Side-chain changes in a nanobody designed against FbpA

The target is the Fur-regulated basic protein FbpA from Brevibacillus, modelled with this sequence: MTDEQLAILKSFGFCMEQGQVKHLKLGIVTDSKEFAGFSSAEELRAHVKALLRTQCQWKRGKETEGM

The starting nanobody, numbered sequentially rather than by an antibody scheme, is: QVQLQESGGGLVQPGGSLRLSCAASGRTSSRLQSSWFRQAPGKEREFVATAYLIEGRPFYADSVQGRFTVSRDNAKNTVYLQMNSLKPEDTAVYYCAIRSPGRYFIQNLYWGQGTQVTVSS

A model of the two together, with the target as the first chain:
Amino acid sequence: MTDEQLAILKSFGFCMEQGQVKHLKLGIVTDSKEFAGFSSAEELRAHVKALLRTQCQWKRGKETEGM
Amino acid sequence: QVQLQESGGGLVQPGGSLRLSCAASGRTSSRLQSSWFRQAPGKEREFVATAYLIEGRPFYADSVQGRFTVSRDNAKNTVYLQMNSLKPEDTAVYYCAIRSPGRYFIQNLYWGQGTQVTVSS
């Protein structure tokens, strides 16, 4: 993951721990590999925005799946 | 826990088509991200496609836009990647990734084992 990609993730509220990428407010824990391999900053931002929107929608519908 | 099984890979000629499947077992949600990534030898894993059913519209890497289509069968808990007009540069191990609910509303991303796609004459 590049320094630019890391800066983008931090601007959206993510933090990094030993290969894990976390968004503590929204409850996301993922592998840094998820964010590698985007060809542009704009593609990465689009992916991150969609990820955050999906998680916000999941929390609004909380406990609907497999609880 | 979530377990993922990819299938559908193989050897195909340029211009051909393949359909990859990713069957998930365990806790999953139709509201969550399901994604495809790929990794060619000696390269980093790269993004291919994501299905965001709640948001209604899938998202694709520029390199595959218009050639690949992602879909999901929620009844079978299976995600598909339809790959058309294949090129040698599409040769890679393809991985699916699915988010699943964890404890305390934490979402974890799970990866499959990968399926090899080889595009060569």

All structures and shifts in binding described here come from prediction, and none is measured.

The first step is I106T, in the binder's CDR3, where the isoleucine rests against target G27 and V29. Computed binding stays about level, and the starting design remains the baseline. The threonine only grazes V29, while binder Q107 loses its backbone hydrogen bonds to G27 and V29 and binder F105 leaves target K62. The contacts do not explain why these losses cost so little.

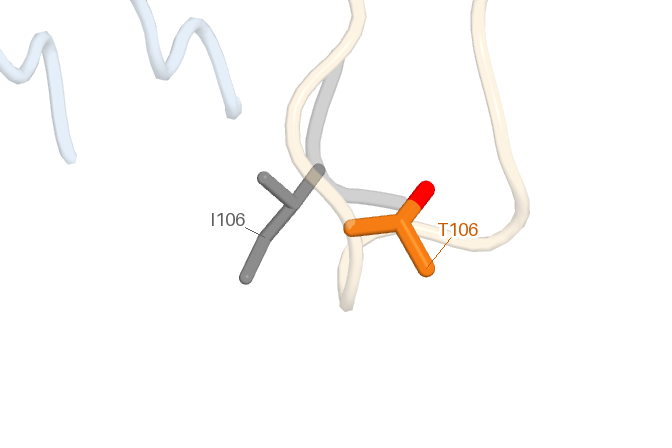
I106T, with the old binder laid onto the new pose, the old side chain gray and the new one orange; target residues, blue in the close-ups, are here too distant to be drawn. Only one of the repeated predictions is pictured each time, with dashes for its possible hydrogen bonds; the discussion ignores those that don't recur across predictions.

T50V alters a CDR2 threonine that just brushes target H47. The variant is predicted to bind worse and has no reliable placement on the target. Valine is nearly the same size as threonine, which suggests that the hydroxyl matters, perhaps to the binder's local structure.

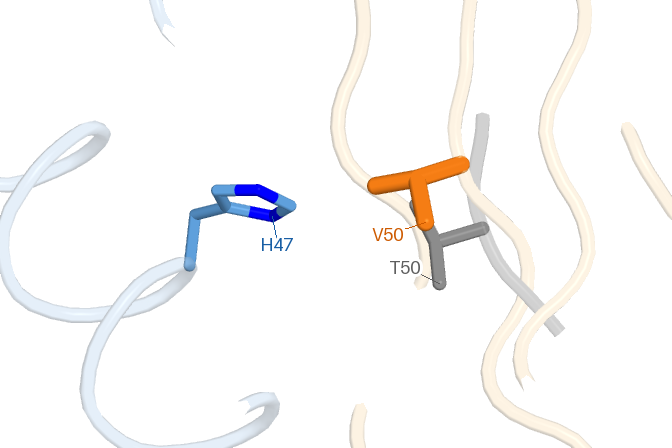
T50V beside target H47.

R99S replaces a CDR3 arginine that forms a salt bridge with target E34 and lies against L51. Computed binding goes down, and no trustworthy complex emerges. Serine probably lacks both the charge to pair with the glutamate and the length to reach the leucine.

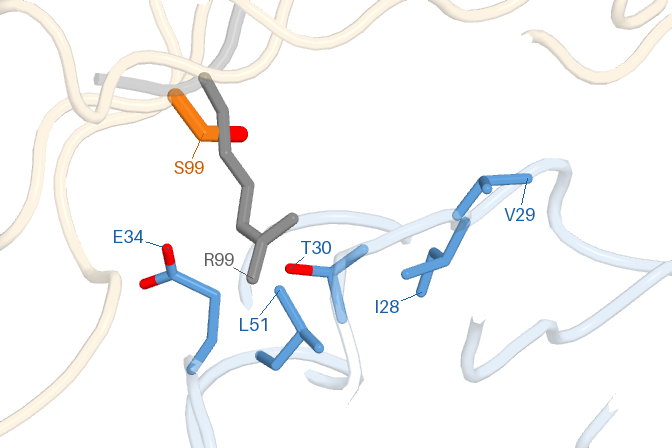
R99S with target I28, V29, T30, E34 and L51.

In CDR2, I54Q changes an isoleucine that touches target Q57. Predicted binding is much the same, and the change is not kept. The glutamine finds no lasting partner, and binder Y52 loses its hydrogen bond to target H47, so neither original contact appears decisive.

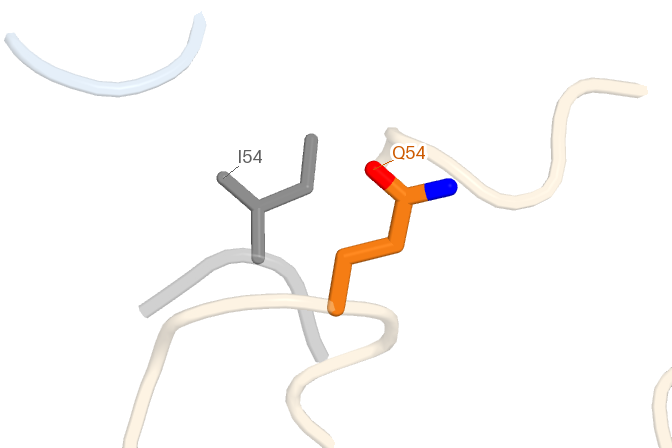
I54Q, with the old binder laid onto the new pose and no target residue near enough to draw.

R99K puts another positive side chain in place of the arginine that pairs with target E34. This design is predicted to bind worse, and its position on the target is uncertain. Charge alone seems insufficient: arginine reaches further than lysine, and its flat guanidinium group can engage both oxygens of a carboxylate.

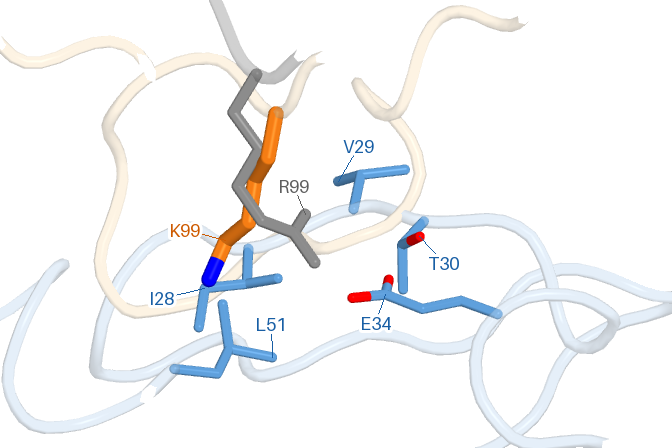
R99K laid onto the earlier design's pose, with target I28, V29, T30, E34 and L51.

T50L brings a larger side chain to the threonine's marginal contact with target H47. Computed binding falls, leaving no dependable structure to inspect. Leucine may crowd the site, but the missing hydroxyl would account for both this result and that of valine.

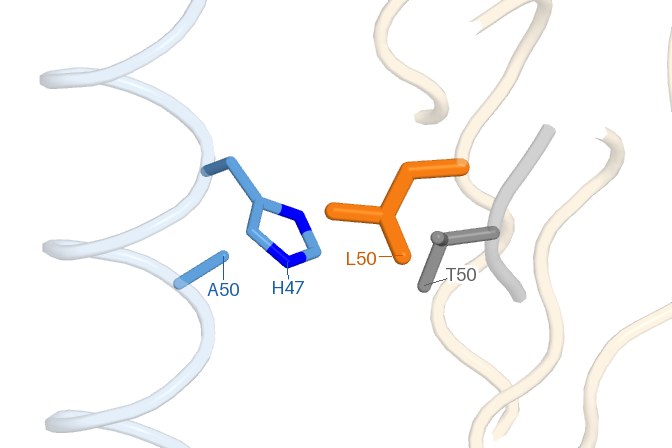
T50L with target H47 and A50.

The next step, L109T, changes a CDR3 leucine that leans on target E34. The prediction is for worse binding, without a well-defined complex. A short, polar threonine presumably covers less of the glutamate's hydrocarbon stem than leucine does.

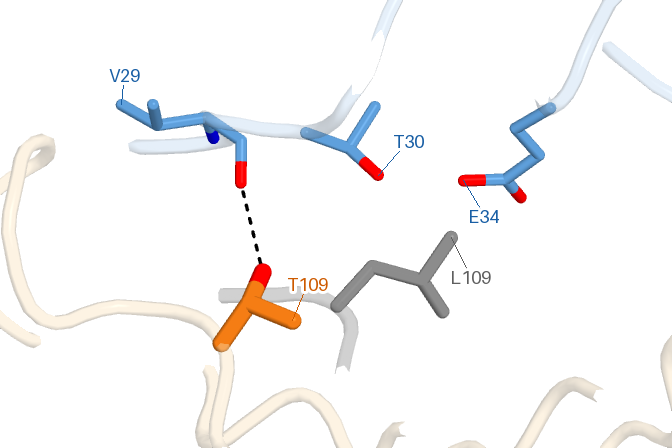
L109T near target V29, T30 and E34.

Y52S removes a CDR2 ring that hydrogen-bonds to target H47 and sits against A50. Computed binding hardly moves, so the baseline keeps tyrosine. The serine scarcely reaches target T54, binder Q107 loses its backbone bonds to G27 and V29, and binder F105 shifts from target K62 to G27. New contacts, of binder Q33 with target L51 and binder I54 with target T54, may offset the losses.

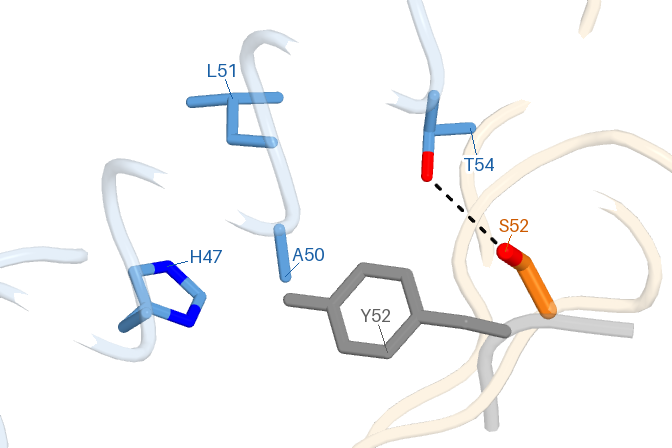
Y52S with target H47, A50, L51 and T54.

I54N places a short amide where the isoleucine meets target Q57. The variant is predicted to bind about as well as the baseline and is set aside. Like glutamine, asparagine holds no steady contact, which supports the view that this position contributes little.

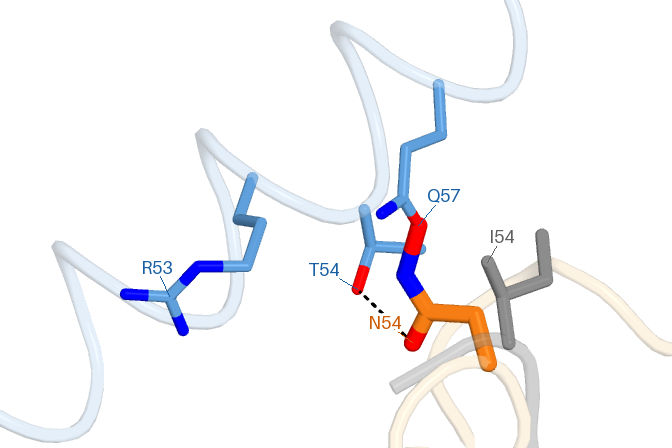
I54N with target R53, T54 and Q57.

R99A trims the arginine that meets target E34 and L51 to a methyl group. Computed binding drops, and the binder cannot be placed with confidence. Together with serine and lysine, alanine points to a need for arginine's particular combination of reach, charge and hydrogen-bonding geometry.

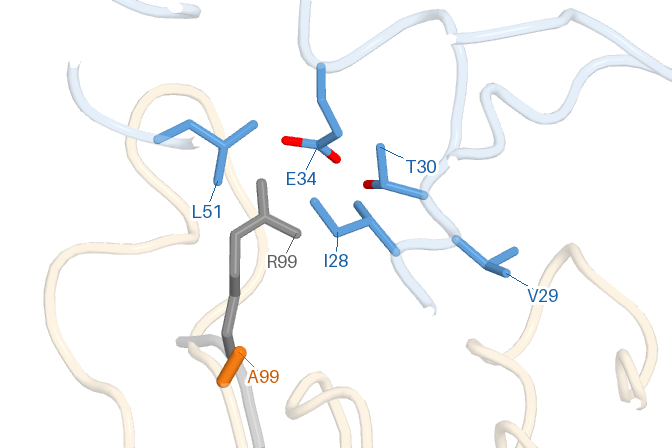
R99A with target I28, V29, T30, E34 and L51.

L109F exchanges the leucine against target E34 for an aromatic residue. Computed binding goes up, and this design becomes the baseline. The phenylalanine still lies on E34, which now also takes a hydrogen bond from binder Q33. Binder F47 gains a backbone hydrogen bond with target G37, and binder S30 meets target W58, while the contacts of binder D62 with target E43 and binder Q107 with W58 are lost. A broader nonpolar face may seat the binder better around E34, consistent with the opposite result for threonine.

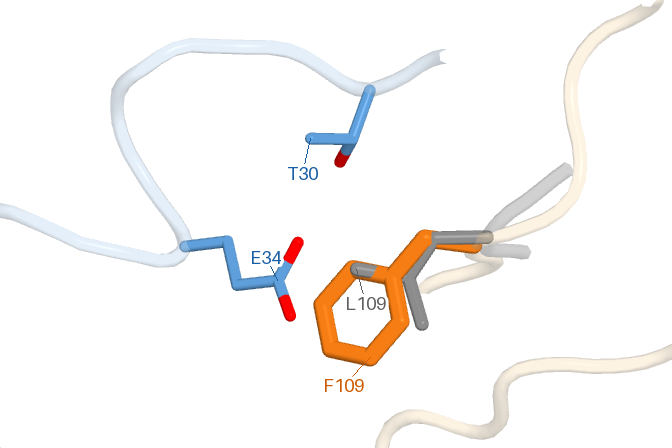
L109F beside target T30 and E34.

F105V shrinks a CDR3 phenylalanine that, in this baseline, contacts target L24 and G27. The variant is predicted to bind far worse, with no convincing bound arrangement. The ring probably fills space that valine cannot, although valine's branching near the backbone could also disturb the loop.

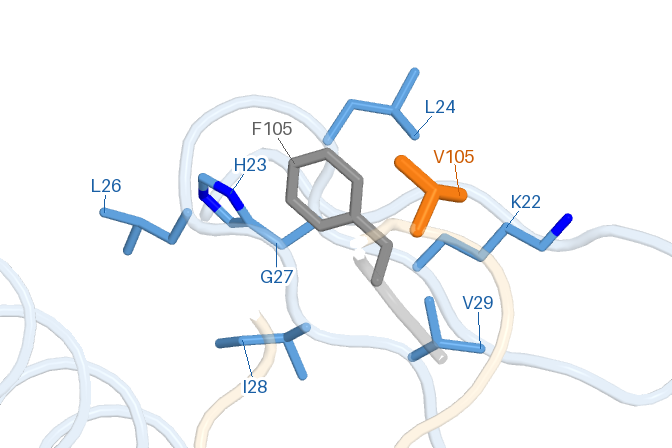
F105V with the target stretch around L24, L26 and G27.

N108R lengthens a CDR3 residue that only skims target G27 and V29. Computed binding rises sharply, and the change joins L109F in the baseline. The arginine itself makes only glancing contact with target Q20 and V29. Elsewhere, binder W111 gains a hydrogen bond to target D31, binder I54 meets target R53, and binder Q107 returns to target W58 as binder S30 leaves it. The benefit may come from this wider settling of the interface, since the arginine's own contacts do not explain its size.

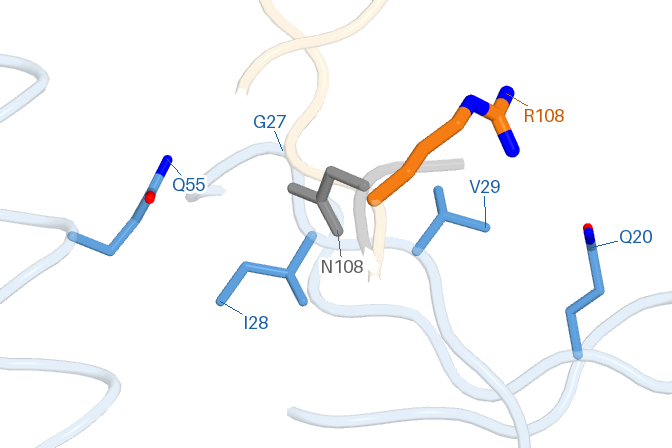
N108R with target Q20, G27, I28, V29 and Q55.

F109W enlarges the ring that lies on target E34. Predicted binding falls steeply, and no reliable complex is found. With threonine worse than leucine and phenylalanine better, the site seems to favor nonpolar bulk up to a limit that tryptophan exceeds.

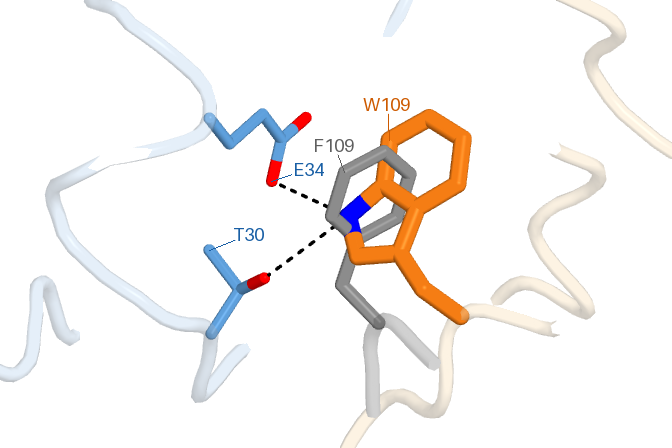
F109W beside target T30 and E34.

Q107E changes a CDR3 glutamine whose backbone hydrogen-bonds to target G27 and V29 and which also rests on Q55 and W58. The design is predicted to bind much worse, and its placement is unresolved. Because the shape is nearly unchanged, the likely cause is a negative charge partly buried without a compensating partner.

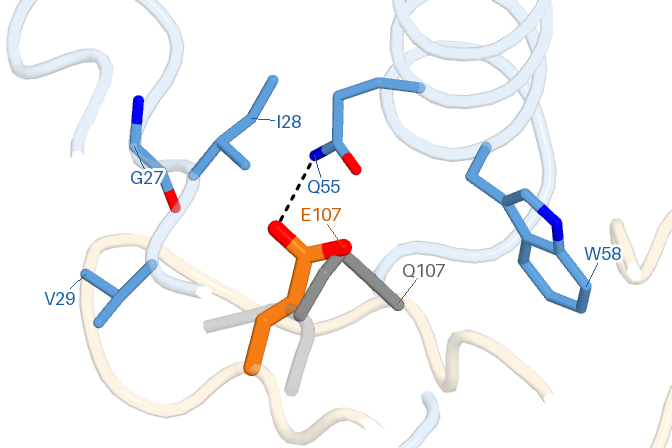
Q107E with target G27, I28, V29, Q55 and W58.

Q107T puts a shorter, neutral side chain in place of the same glutamine, beside target Q55 and W58. Computed binding goes up, and the change is carried forward. Threonine preserves the backbone bonds to G27 and V29 and the contacts with Q55 and W58, and adds a hydrogen bond to Q55. Binder I106 also regains contact with target G27. Threonine's preference for extended backbone may steady the pairing with the target strand, while its hydroxyl offers polarity without glutamate's charge.

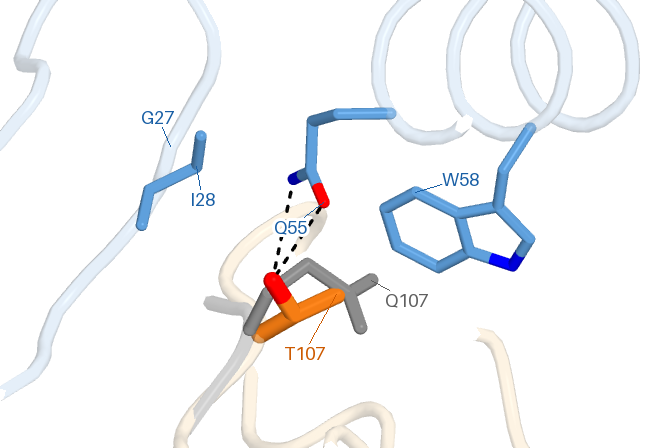
Q107T with target G27, I28, Q55 and W58.

The best design overall combines Q107T, N108R and L109F. Its interface is modelled with confidence, and it is predicted to bind far better than the starting nanobody. Its sequence is: QVQLQESGGGLVQPGGSLRLSCAASGRTSSRLQSSWFRQAPGKEREFVATAYLIEGRPFYADSVQGRFTVSRDNAKNTVYLQMNSLKPEDTAVYYCAIRSPGRYFITRFYWGQGTQVTVSS

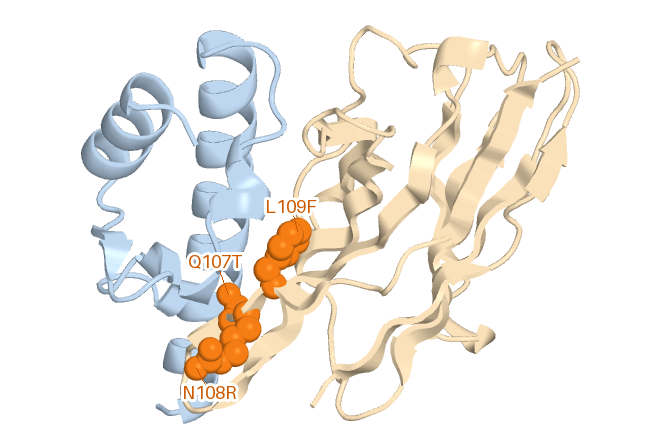
The whole final complex, with the target pale blue, the binder pale orange and the side chains changed by Q107T, N108R and L109F as orange spheres.

The predictions favor a binder whose CDR3 pairs backbone to backbone with the target strand at G27 and V29, while its side chains reach the helical residues E34, Q55 and W58. Around target E34, they favor arginine at binder position 99 for the salt bridge and phenylalanine at 109 for packing. Along the strand, they favor phenylalanine over valine at 105, a small neutral hydrogen-bonding residue, threonine, at 107, and arginine at 108, whose benefit may be indirect. CDR2 lies along the target helix from H47 to Q57 and does best with threonine at 50. Binder positions 52 and 54, like 106 in CDR3, tolerate the polar replacements tried but gain nothing from them.

The changes to avoid, on these predictions, are replacing binder R99, even with lysine, putting valine or leucine at 50, shrinking 105 to valine, placing a negative charge at 107, and making 109 as small and polar as threonine or as large as tryptophan.